# Substitutions in a nanobody against a bacterial tetraphosphatase

The surface covered by this nanobody lay across several helices and loops of a bacterial bis(5'-nucleosyl)-tetraphosphatase (symmetrical). It combined a nonpolar stretch of loop with neighbouring helical faces and scattered lysines and arginines. All structures and outcomes described here were computed rather than measured, so the effects on binding are best read as informed estimates.

Target sequence: MTEELKDIRKDLSKKLKKERFEHTIGVMYTASSLAMCYDEDIQKALTAGLLHDCGKYCSSKDQIKLCRKYKISLTDSELEMPALIHAKLGAYLARHEYKIEDQDIIDAITYHTTGRPGMTLLEKIIYIADYIEPNRKLIPGLAEIRSIVFQDIDRAVYLSAQRTVRYLKDGGRAVDPMTISTCEYYKK

Starting nanobody sequence: QVQLQESGGGLVQAGGSLRLSCTTSGFTSGVYVISWFRQAPGEEREFVGAINNYDGSTDYADSVEGRFTISRDNAKNTFYLQMNSLKTEDTAVYYCARGELVGGSPGDEDYVDVWGQGTQVTVSS

The two are predicted to dock like this:
């Protein structure tokens, strides 16, 4: 881990609540393991994983205020689903506070909640690491996705997106159109 | 709309048992988690345990593992926290809460969308 990454990790350990920080470390190392498996840049995976939730240091209401302050545009869908806002805020913070210039890393943070059609390998890695990292519990069907992710990441992405759409719809909750597009793109 | 109400709190001697109830109303169908939290005076609220309504799977904080059990009774729209082998450090106000499964974890209060009013549990030595 580079000195820059160690400094970022130390800063996030002070800002994020303990459980969220442990989740962040889980994503970071799960993403790096997937990068090793799929021949992606390990340092990019570590960096994107470490920073993916950096926008979650405050409440959803405060996240909206920060987006307004920073002139980050939110869709109507994102305003209805505040749990998605931290991805855009996190991308802004990664670039402007943590000085990340690599657009591949910024995009992986931006789309880690919804995915998108035609994701890069890094984007897929961060998306699925967030879903499967070892601290995740109580998600139905998680074991199936964990069993295939190191063999077929596109199928893991599909199953994750498909289940997210199903769970939200079954709960009467709105589903961001991008999540639906991700699910359709990776369907076999 | 969605409401949670705890009951069953009280005074109990160390080593004793107590069962708390969390009665639910206004719940839509879907996948969600019912969590129990507790807060002692002057302390931060802490996670106790949770149950997924879909498959009944549970998760518990280390401090209560093996002593507390969460269960449900769908016919009564009620979730239970069975507390055995109680210790004085279990003294707290206990809250039930509903959390969103997608995008959160059972111990993350930021994803709780409905809280109960709380019920006092006092464990005497």
């Amino acid at each position: 881990m580079t000195e820059e990454l160690k400094d970022i990790r130390k800063d996030l350990s002070k800002k994020l609540k303990k459980e969220r920080f442990e989740h962040t470390i889980g994503v970071m190392y799960t993403a790096s393991s997937l990068a090793m498996c799929y021949d992606e840049d390990i340092q990019k995976a570590l960096t994107a994983g470490l920073l993916h939730d950096c926008g979650k240091y405050c409440s959803s209401k405060d996240q909206i205020k920060l987006c307004r302050k920073y002139k980050i545009s939110l869709t109507d869908s994102e305003l209805e689903m505040p749990a998605l806002i931290h991805a855009k805020l996190g991308a802004y913070l990664a670039r402007h506070e943590y000085k990340i210039e690599d657009q591949d890393i910024i995009d992986a943070i931006t789309y880690h909640t919804t995915g998108r059609p035609g994701m890069t390998l890094l984007e897929k890695i961060i998306y699925i690491a967030d879903y499967i990292e070892p601290n995740r519990k109580l998600i139905p069907g998680l074991a199936e996705i964990r069993s295939i992710v190191f063999q077929d990441i596109d199928r893991a992405v599909y199953l994750s997106a498909q289940r997210t759409v199903r769970y939200l719809k079954d709960g009467g909750r709105a589903v961001d159109p991008m999540t639906i597009s991700t699910c359709e793109y990776y369907k076999k | 709309q969605v409401q949670l109400q705890e009951s069953g709190g009280g005074l109990v001697q160390a080593g004793g048992s107590l069962r708390l109830s969390c009665t639910t109303s206004g719940f839509t169908s879907g996948v969600y988690v019912i969590s129990w939290f507790r807060q002692a005076p002057g302390e931060e609220r802490e996670f106790v345990g949770a149950i997924n309504n879909y498959d009944g799977s549970t998760d518990y904080a280390d401090s209560v593992e093996g002593r507390f059990t969460i269960s449900r009774d769908n016919a009564k729209n009620t979730f239970y926290l069975q507390m055995n082998s109680l210790k004085t450090e279990d003294t707290a106000v206990y809250y039930c809460a509903r959390g969103e499964l997608v995008g959160g974890s059972p111990g993350d209060e930021d994803y709780v969308d409905v809280w109960g009013q709380g019920t006092q549990v006092t464990v005497s030595s």

Numbering runs sequentially along each chain and follows no antibody scheme. At the start, all three of the binder's complementarity-determining regions (CDRs) met the target. In CDR1, Val31 rested against target Tyr167 and Val33 against target Leu138. In CDR2, Asn52, Tyr54 and Asp59 engaged the target loop from Lys137 to Pro140. CDR3 reached the same loop through Leu101 and Pro106, while its Glu100 and Asp108 formed salt bridges with target Arg173 and Arg20, respectively.

Each trial made one substitution in the working design, meaning the best design up to that point, and was compared with it.

## Trial 1: N52W

With N52W applied, predicted binding to the target was greatly reduced. Binder Asn52, in CDR2, had formed a hydrogen bond to the backbone of target Leu138. With tryptophan there, the nanobody could not be placed reliably, leaving no new contacts to interpret. A bulky ring probably could not stand in for a small amide so close to the target's main chain, and Asn52 stayed.

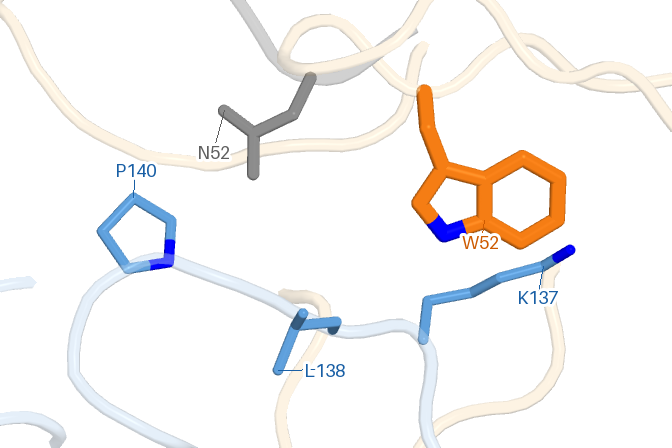
N52W beside target Lys137, Leu138 and Pro140, with the old side chain in gray, the new one in orange and target residues in blue. Dashes in these pictures mark polar contacts in a single prediction; the text follows the consensus of the predictions, so the two can differ.

## Trial 2: S105Y

For binding to the target, S105Y was predicted to be favorable. Binder Ser105, in CDR3, had lacked a consistent partner, whereas tyrosine lay against target Glu19 and Arg20. Charged residues have carbon-rich stems on which a ring can rest, and the longer side chain plausibly reached surface that serine could not. S105Y entered the working design.

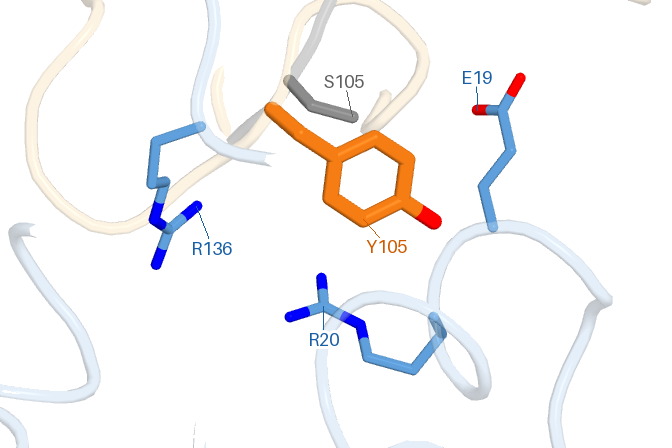
S105Y with target Glu19, Arg20 and Arg136.

## Trial 3: G103A

Against the working design, G103A likely tied on modelled binding. Binder Gly103, in CDR3, only grazed target Arg136, and alanine did the same. The loop apparently had room for a methyl group but gained nothing from it, so the substitution was not kept.

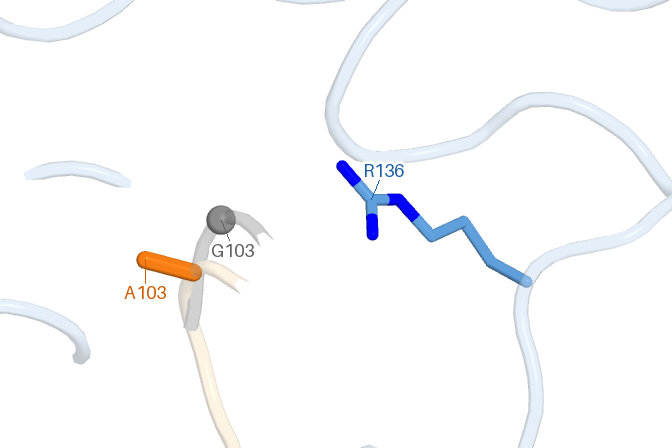
G103A near target Arg136.

## Trial 4: G30R

Within the binder, G30R decreased the predicted affinity for the target. Gly30, in CDR1, had brushed target Asp170 and Gly171, but arginine found no lasting partner, despite the nearby acid.

The pose also shifted. Binder Ser29, Val31 and Tyr111 gained contacts with target Gly171, Asp170 and Lys56, respectively. Meanwhile, binder Val31 left target Pro140, binder Val33 left target Leu138, and binder Asp110 lost its salt bridge to target Lys56. This rearrangement may have cost more than it returned, and Gly30 was retained.

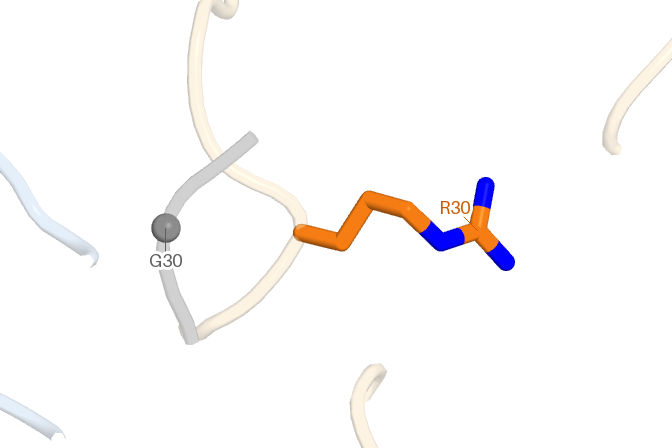
G30R with the old binder laid onto the new pose and no target residue close enough to be drawn.

## Trial 5: G103M

Computed binding strength for the G103M variant seemed higher than for the working design. Where binder Gly103 had skimmed target Arg136, methionine settled against target Leu84, Thr164 and Leu168, although binder Leu101 lost contact with target Pro140. A flexible, nonpolar side chain suits such a leucine-rich surface, which may have contributed to the gain. G103M was carried forward alongside S105Y.

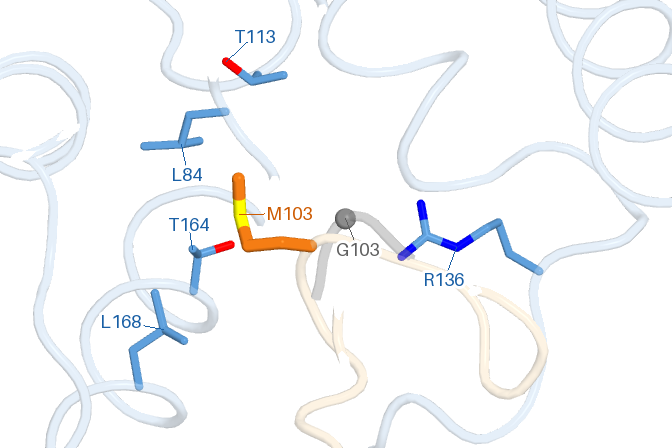
G103M among target Leu84, Thr113, Arg136, Thr164 and Leu168.

## Trial 6: R98Q

Relative to the working design, R98Q made the nanobody a much poorer predicted binder. Binder Arg98, at the base of CDR3, had sat near target Arg173, so removing its positive charge might have been expected to relieve repulsion. Instead, the variant had no dependable placement on the target. The contacts did not explain this; perhaps the arginine supported the shape of CDR3. Arg98 stayed.

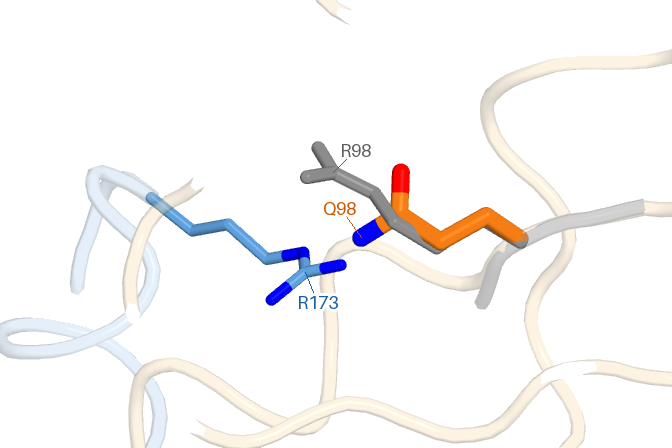
R98Q near target Arg173, with the variant laid onto the earlier design's pose.

## Trial 7: Y111A

With Y111A applied, binding was predicted to be maintained. Binder Tyr111, in CDR3, had leaned on target Ala83. Alanine gave up that contact, while binder Val102 gained one with target Leu168. Either the ring contributed little or the new packing offset its loss. The working design kept tyrosine.

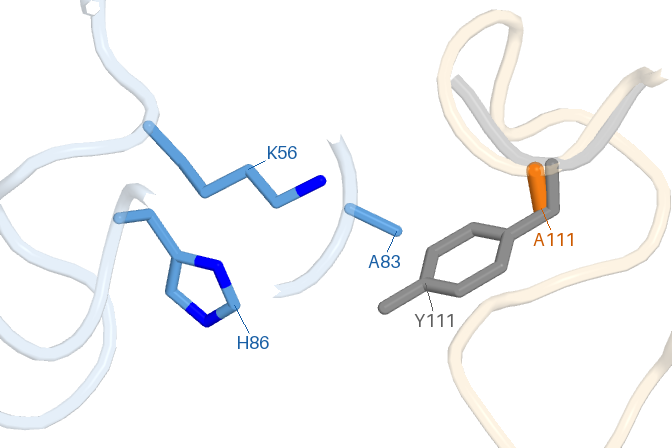
Y111A with target Lys56, Ala83 and His86.

## Trial 8: M103T

M103T had no clear effect on computed binding. Binder Met103 had lain against target Leu84, Thr164 and Leu168, whereas threonine only just reached Thr164. Elsewhere, the binder's framework residue Asp62 gained a salt bridge with target Lys18, and binder Asp110 met target Ala83. These gains may have compensated, but the tie cautioned against treating methionine's long reach as essential. Met103 remained.

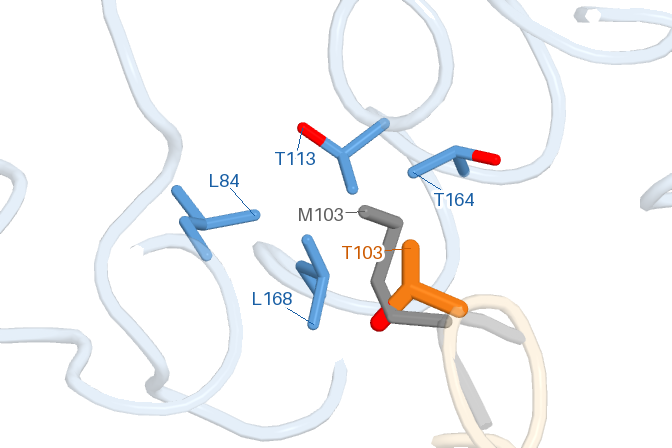
M103T among target Leu84, Thr113, Thr164 and Leu168.

## Trial 9: Y105H

Set against the working design, Y105H came out about even in predicted binding. Binder Tyr105 by then rested on target Arg136. Histidine preserved that contact, lay against target His23 and formed a hydrogen bond to target Arg20. Both side chains offer a flat ring with polar groups, which could explain why either served. Tyrosine was retained.

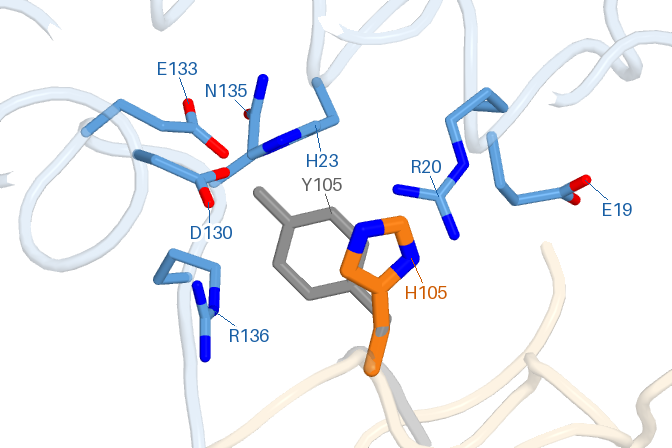
Y105H with nearby target residues, including Glu19, Arg20, His23 and Arg136.

## Trial 10: Y32H

The Y32H substitution lowered the binder's expected affinity. Tyr32, in CDR1, had made only glancing contact with target Arg173, and histidine made no persistent contact at all, although binder Asn52 gained packing against target Leu138. Such small changes did not readily account for the loss. The tyrosine may have helped to position the binder's own loops, and it was kept.

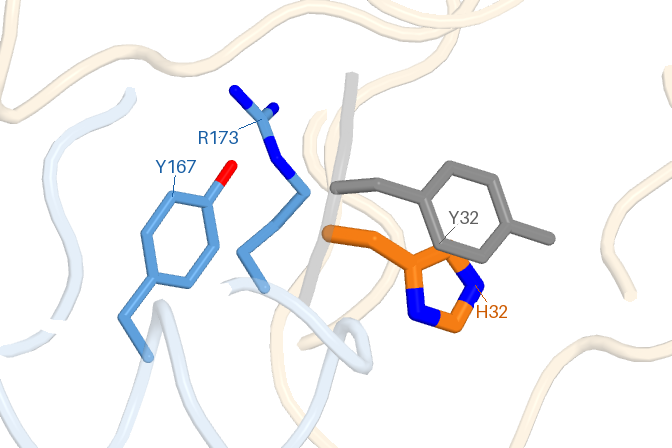
Y32H near target Tyr167 and Arg173.

## Trial 11: S57A

Modelled binding appeared stronger for the S57A variant than for the working design. Binder Ser57, in CDR2, had lightly touched target Leu138, and alanine brushed both Lys137 and Leu138. Farther away, binder Asp62 gained a salt bridge with target Lys18, and binder Asp110 a hydrogen bond to the backbone of target Ser60.

Removing a hydroxyl beside a leucine may have helped, as may the distant polar contacts. S57A joined S105Y and G103M in the working design.

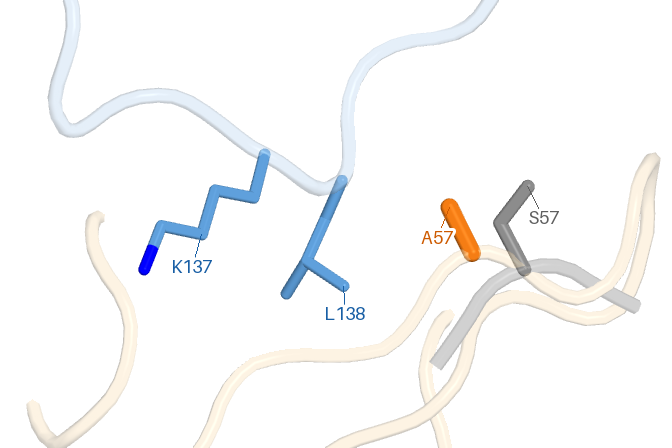
S57A beside target Lys137 and Leu138.

## Trial 12: A57M

Compared with the working design, A57M gave an equivalent binder in the predictions. Despite its length, methionine at binder position 57 made the same marginal contacts with target Lys137 and Leu138 as alanine. Extra nonpolar bulk seemed to find nothing to fill, and Ala57 stayed.

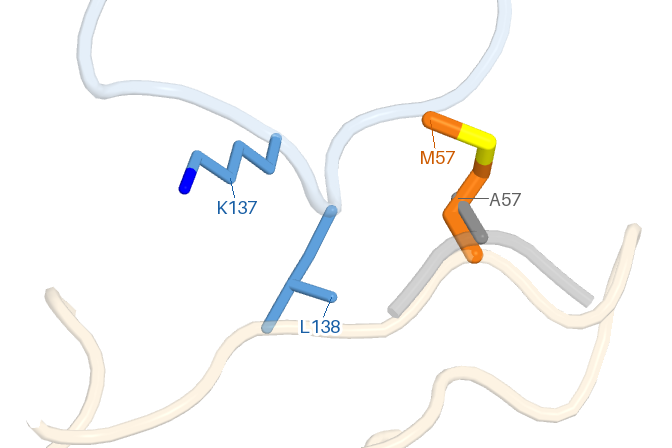
A57M beside target Lys137 and Leu138.

## Trial 13: D59W

With D59W in place, computed binding was reduced. Binder Asp59, in CDR2, had pressed against target Lys137 and Leu138 while forming a salt bridge with the lysine. Tryptophan still touched both residues but could not pair with the charge. The lost salt bridge was the likeliest cause, and aspartate was retained.

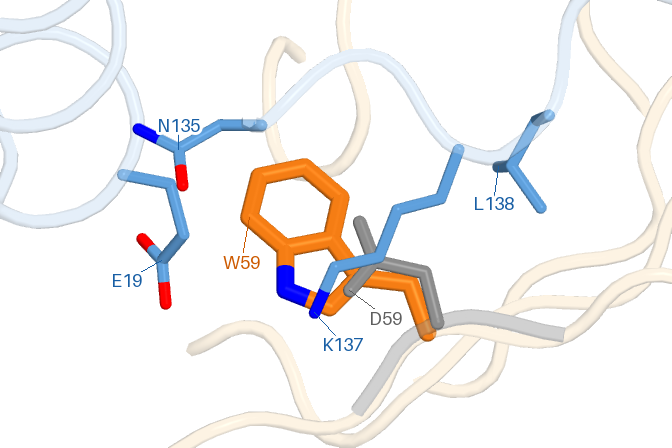
D59W with target Glu19, Asn135, Lys137 and Leu138.

## Trial 14: D113Y

D113Y was predicted to be strongly unfavorable for binding. Binder Asp113, in CDR3, had formed a salt bridge with target Arg173, whereas tyrosine held no stable contact. Binder Glu100 also parted from target Leu168, and binder Tyr105 lost both its packing against target Glu19 and its hydrogen bond to the backbone of target Asn135. The charge pair may therefore have helped to seat the whole loop. Asp113 stayed.

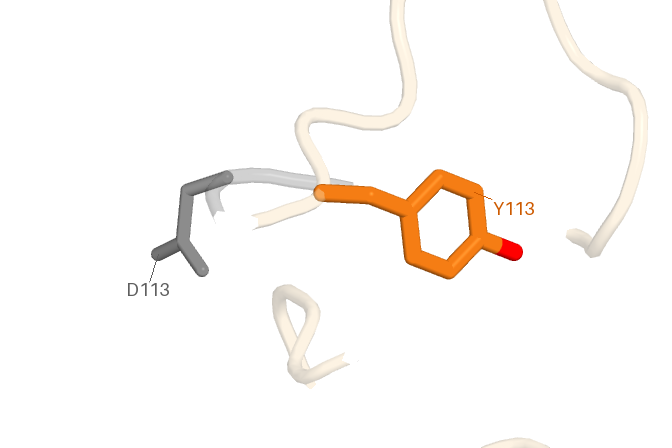
D113Y with the old binder laid onto the new pose and no target residue near enough to be shown.

## Trial 15: L101V

Against the working design, L101V probably tied on predicted binding. Binder Leu101, in CDR3, had covered target Leu138 and Ile139, while the shorter valine reached only Leu138. Binder Val33 gained contact with target Leu138, and binder Met103 with target Thr113, possibly making up the difference. The substitution was not carried forward.

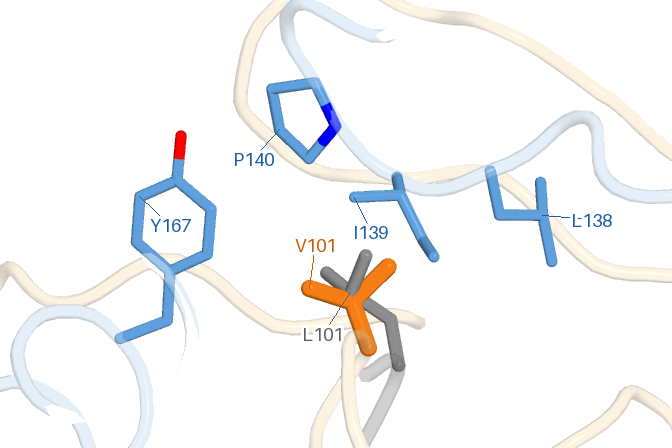
L101V among target Leu138, Ile139, Pro140 and Tyr167.

## Trial 16: N52W

Introduced into the updated working design, N52W sharply decreased predicted affinity. This time binder Trp52 could be placed, lying against target Lys137 without asparagine's hydrogen bond to the Leu138 backbone. Binder Asp59 and Pro106 both lost contact with target Leu138, and binder Tyr105 lost its hydrogen bond to the target's Asn135 backbone.

New contacts from binder Val31 and Tyr54 to target Ile139, and from binder Asp110 to target Ala83, did not compensate. The large ring probably disturbed the fit around Leu138, and Asn52 was again retained.

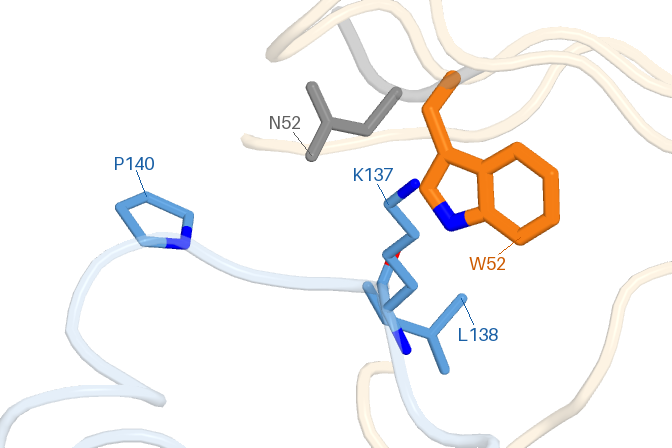
N52W with target Lys137, Leu138 and Pro140.

## The resulting design

The best design overall carried S57A, G103M and S105Y. Its predicted binding was far better than that of the starting nanobody, and its interface was modelled with confidence.

Final nanobody sequence: QVQLQESGGGLVQAGGSLRLSCTTSGFTSGVYVISWFRQAPGEEREFVGAINNYDGATDYADSVEGRFTISRDNAKNTFYLQMNSLKTEDTAVYYCARGELVMGYPGDEDYVDVWGQGTQVTVSS

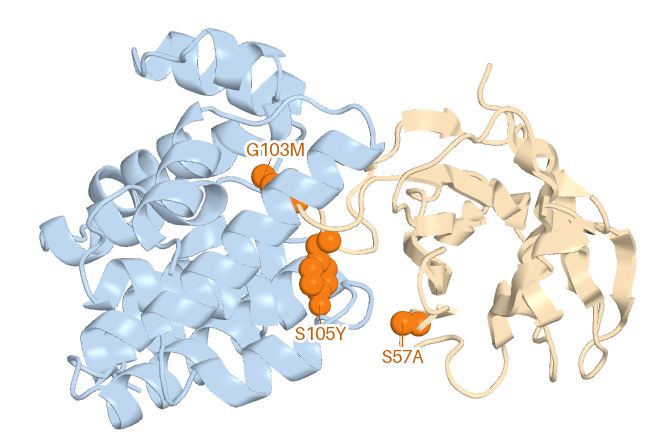
The whole final complex, with the target in pale blue, the binder in pale orange and the side chains changed by S57A, G103M and S105Y as orange spheres.

## What this target wants from a binder

The predictions favored a close fit around the target loop from Lys137 to Pro140. On the binder, that meant a compact hydrogen-bonding asparagine at 52, an acid at 59 facing target Lys137, and nonpolar packing from Tyr54, Pro106 and either leucine or valine at 101. At binder position 57, alanine was preferred to serine, and methionine added nothing further.

Within CDR3, the predictions favored a polar aromatic residue at 105, with tyrosine and histidine about equal. In the final complex, binder Tyr105 lay against target Glu19, His23, Asn135 and Arg136, and formed hydrogen bonds to Glu133 and the Asn135 backbone. Binder position 103 appeared to benefit from something larger than alanine, with threonine matching methionine.

Acidic binder residues complemented the target's basic ones: Asp113 paired with target Arg173, Asp108 with target Arg20 and Lys56, Asp110 with target Lys56, and Asp62 with target Lys18. Of these, only Asp113 was tested by substitution.

The predictions argued against tryptophan at binder position 52, aromatic replacements for Asp59 or Asp113, and arginine at 30. They also favored keeping binder Tyr32 and Arg98, whose target contacts gave little sign of their importance, whereas binder Tyr111 could lose its ring at no clear cost.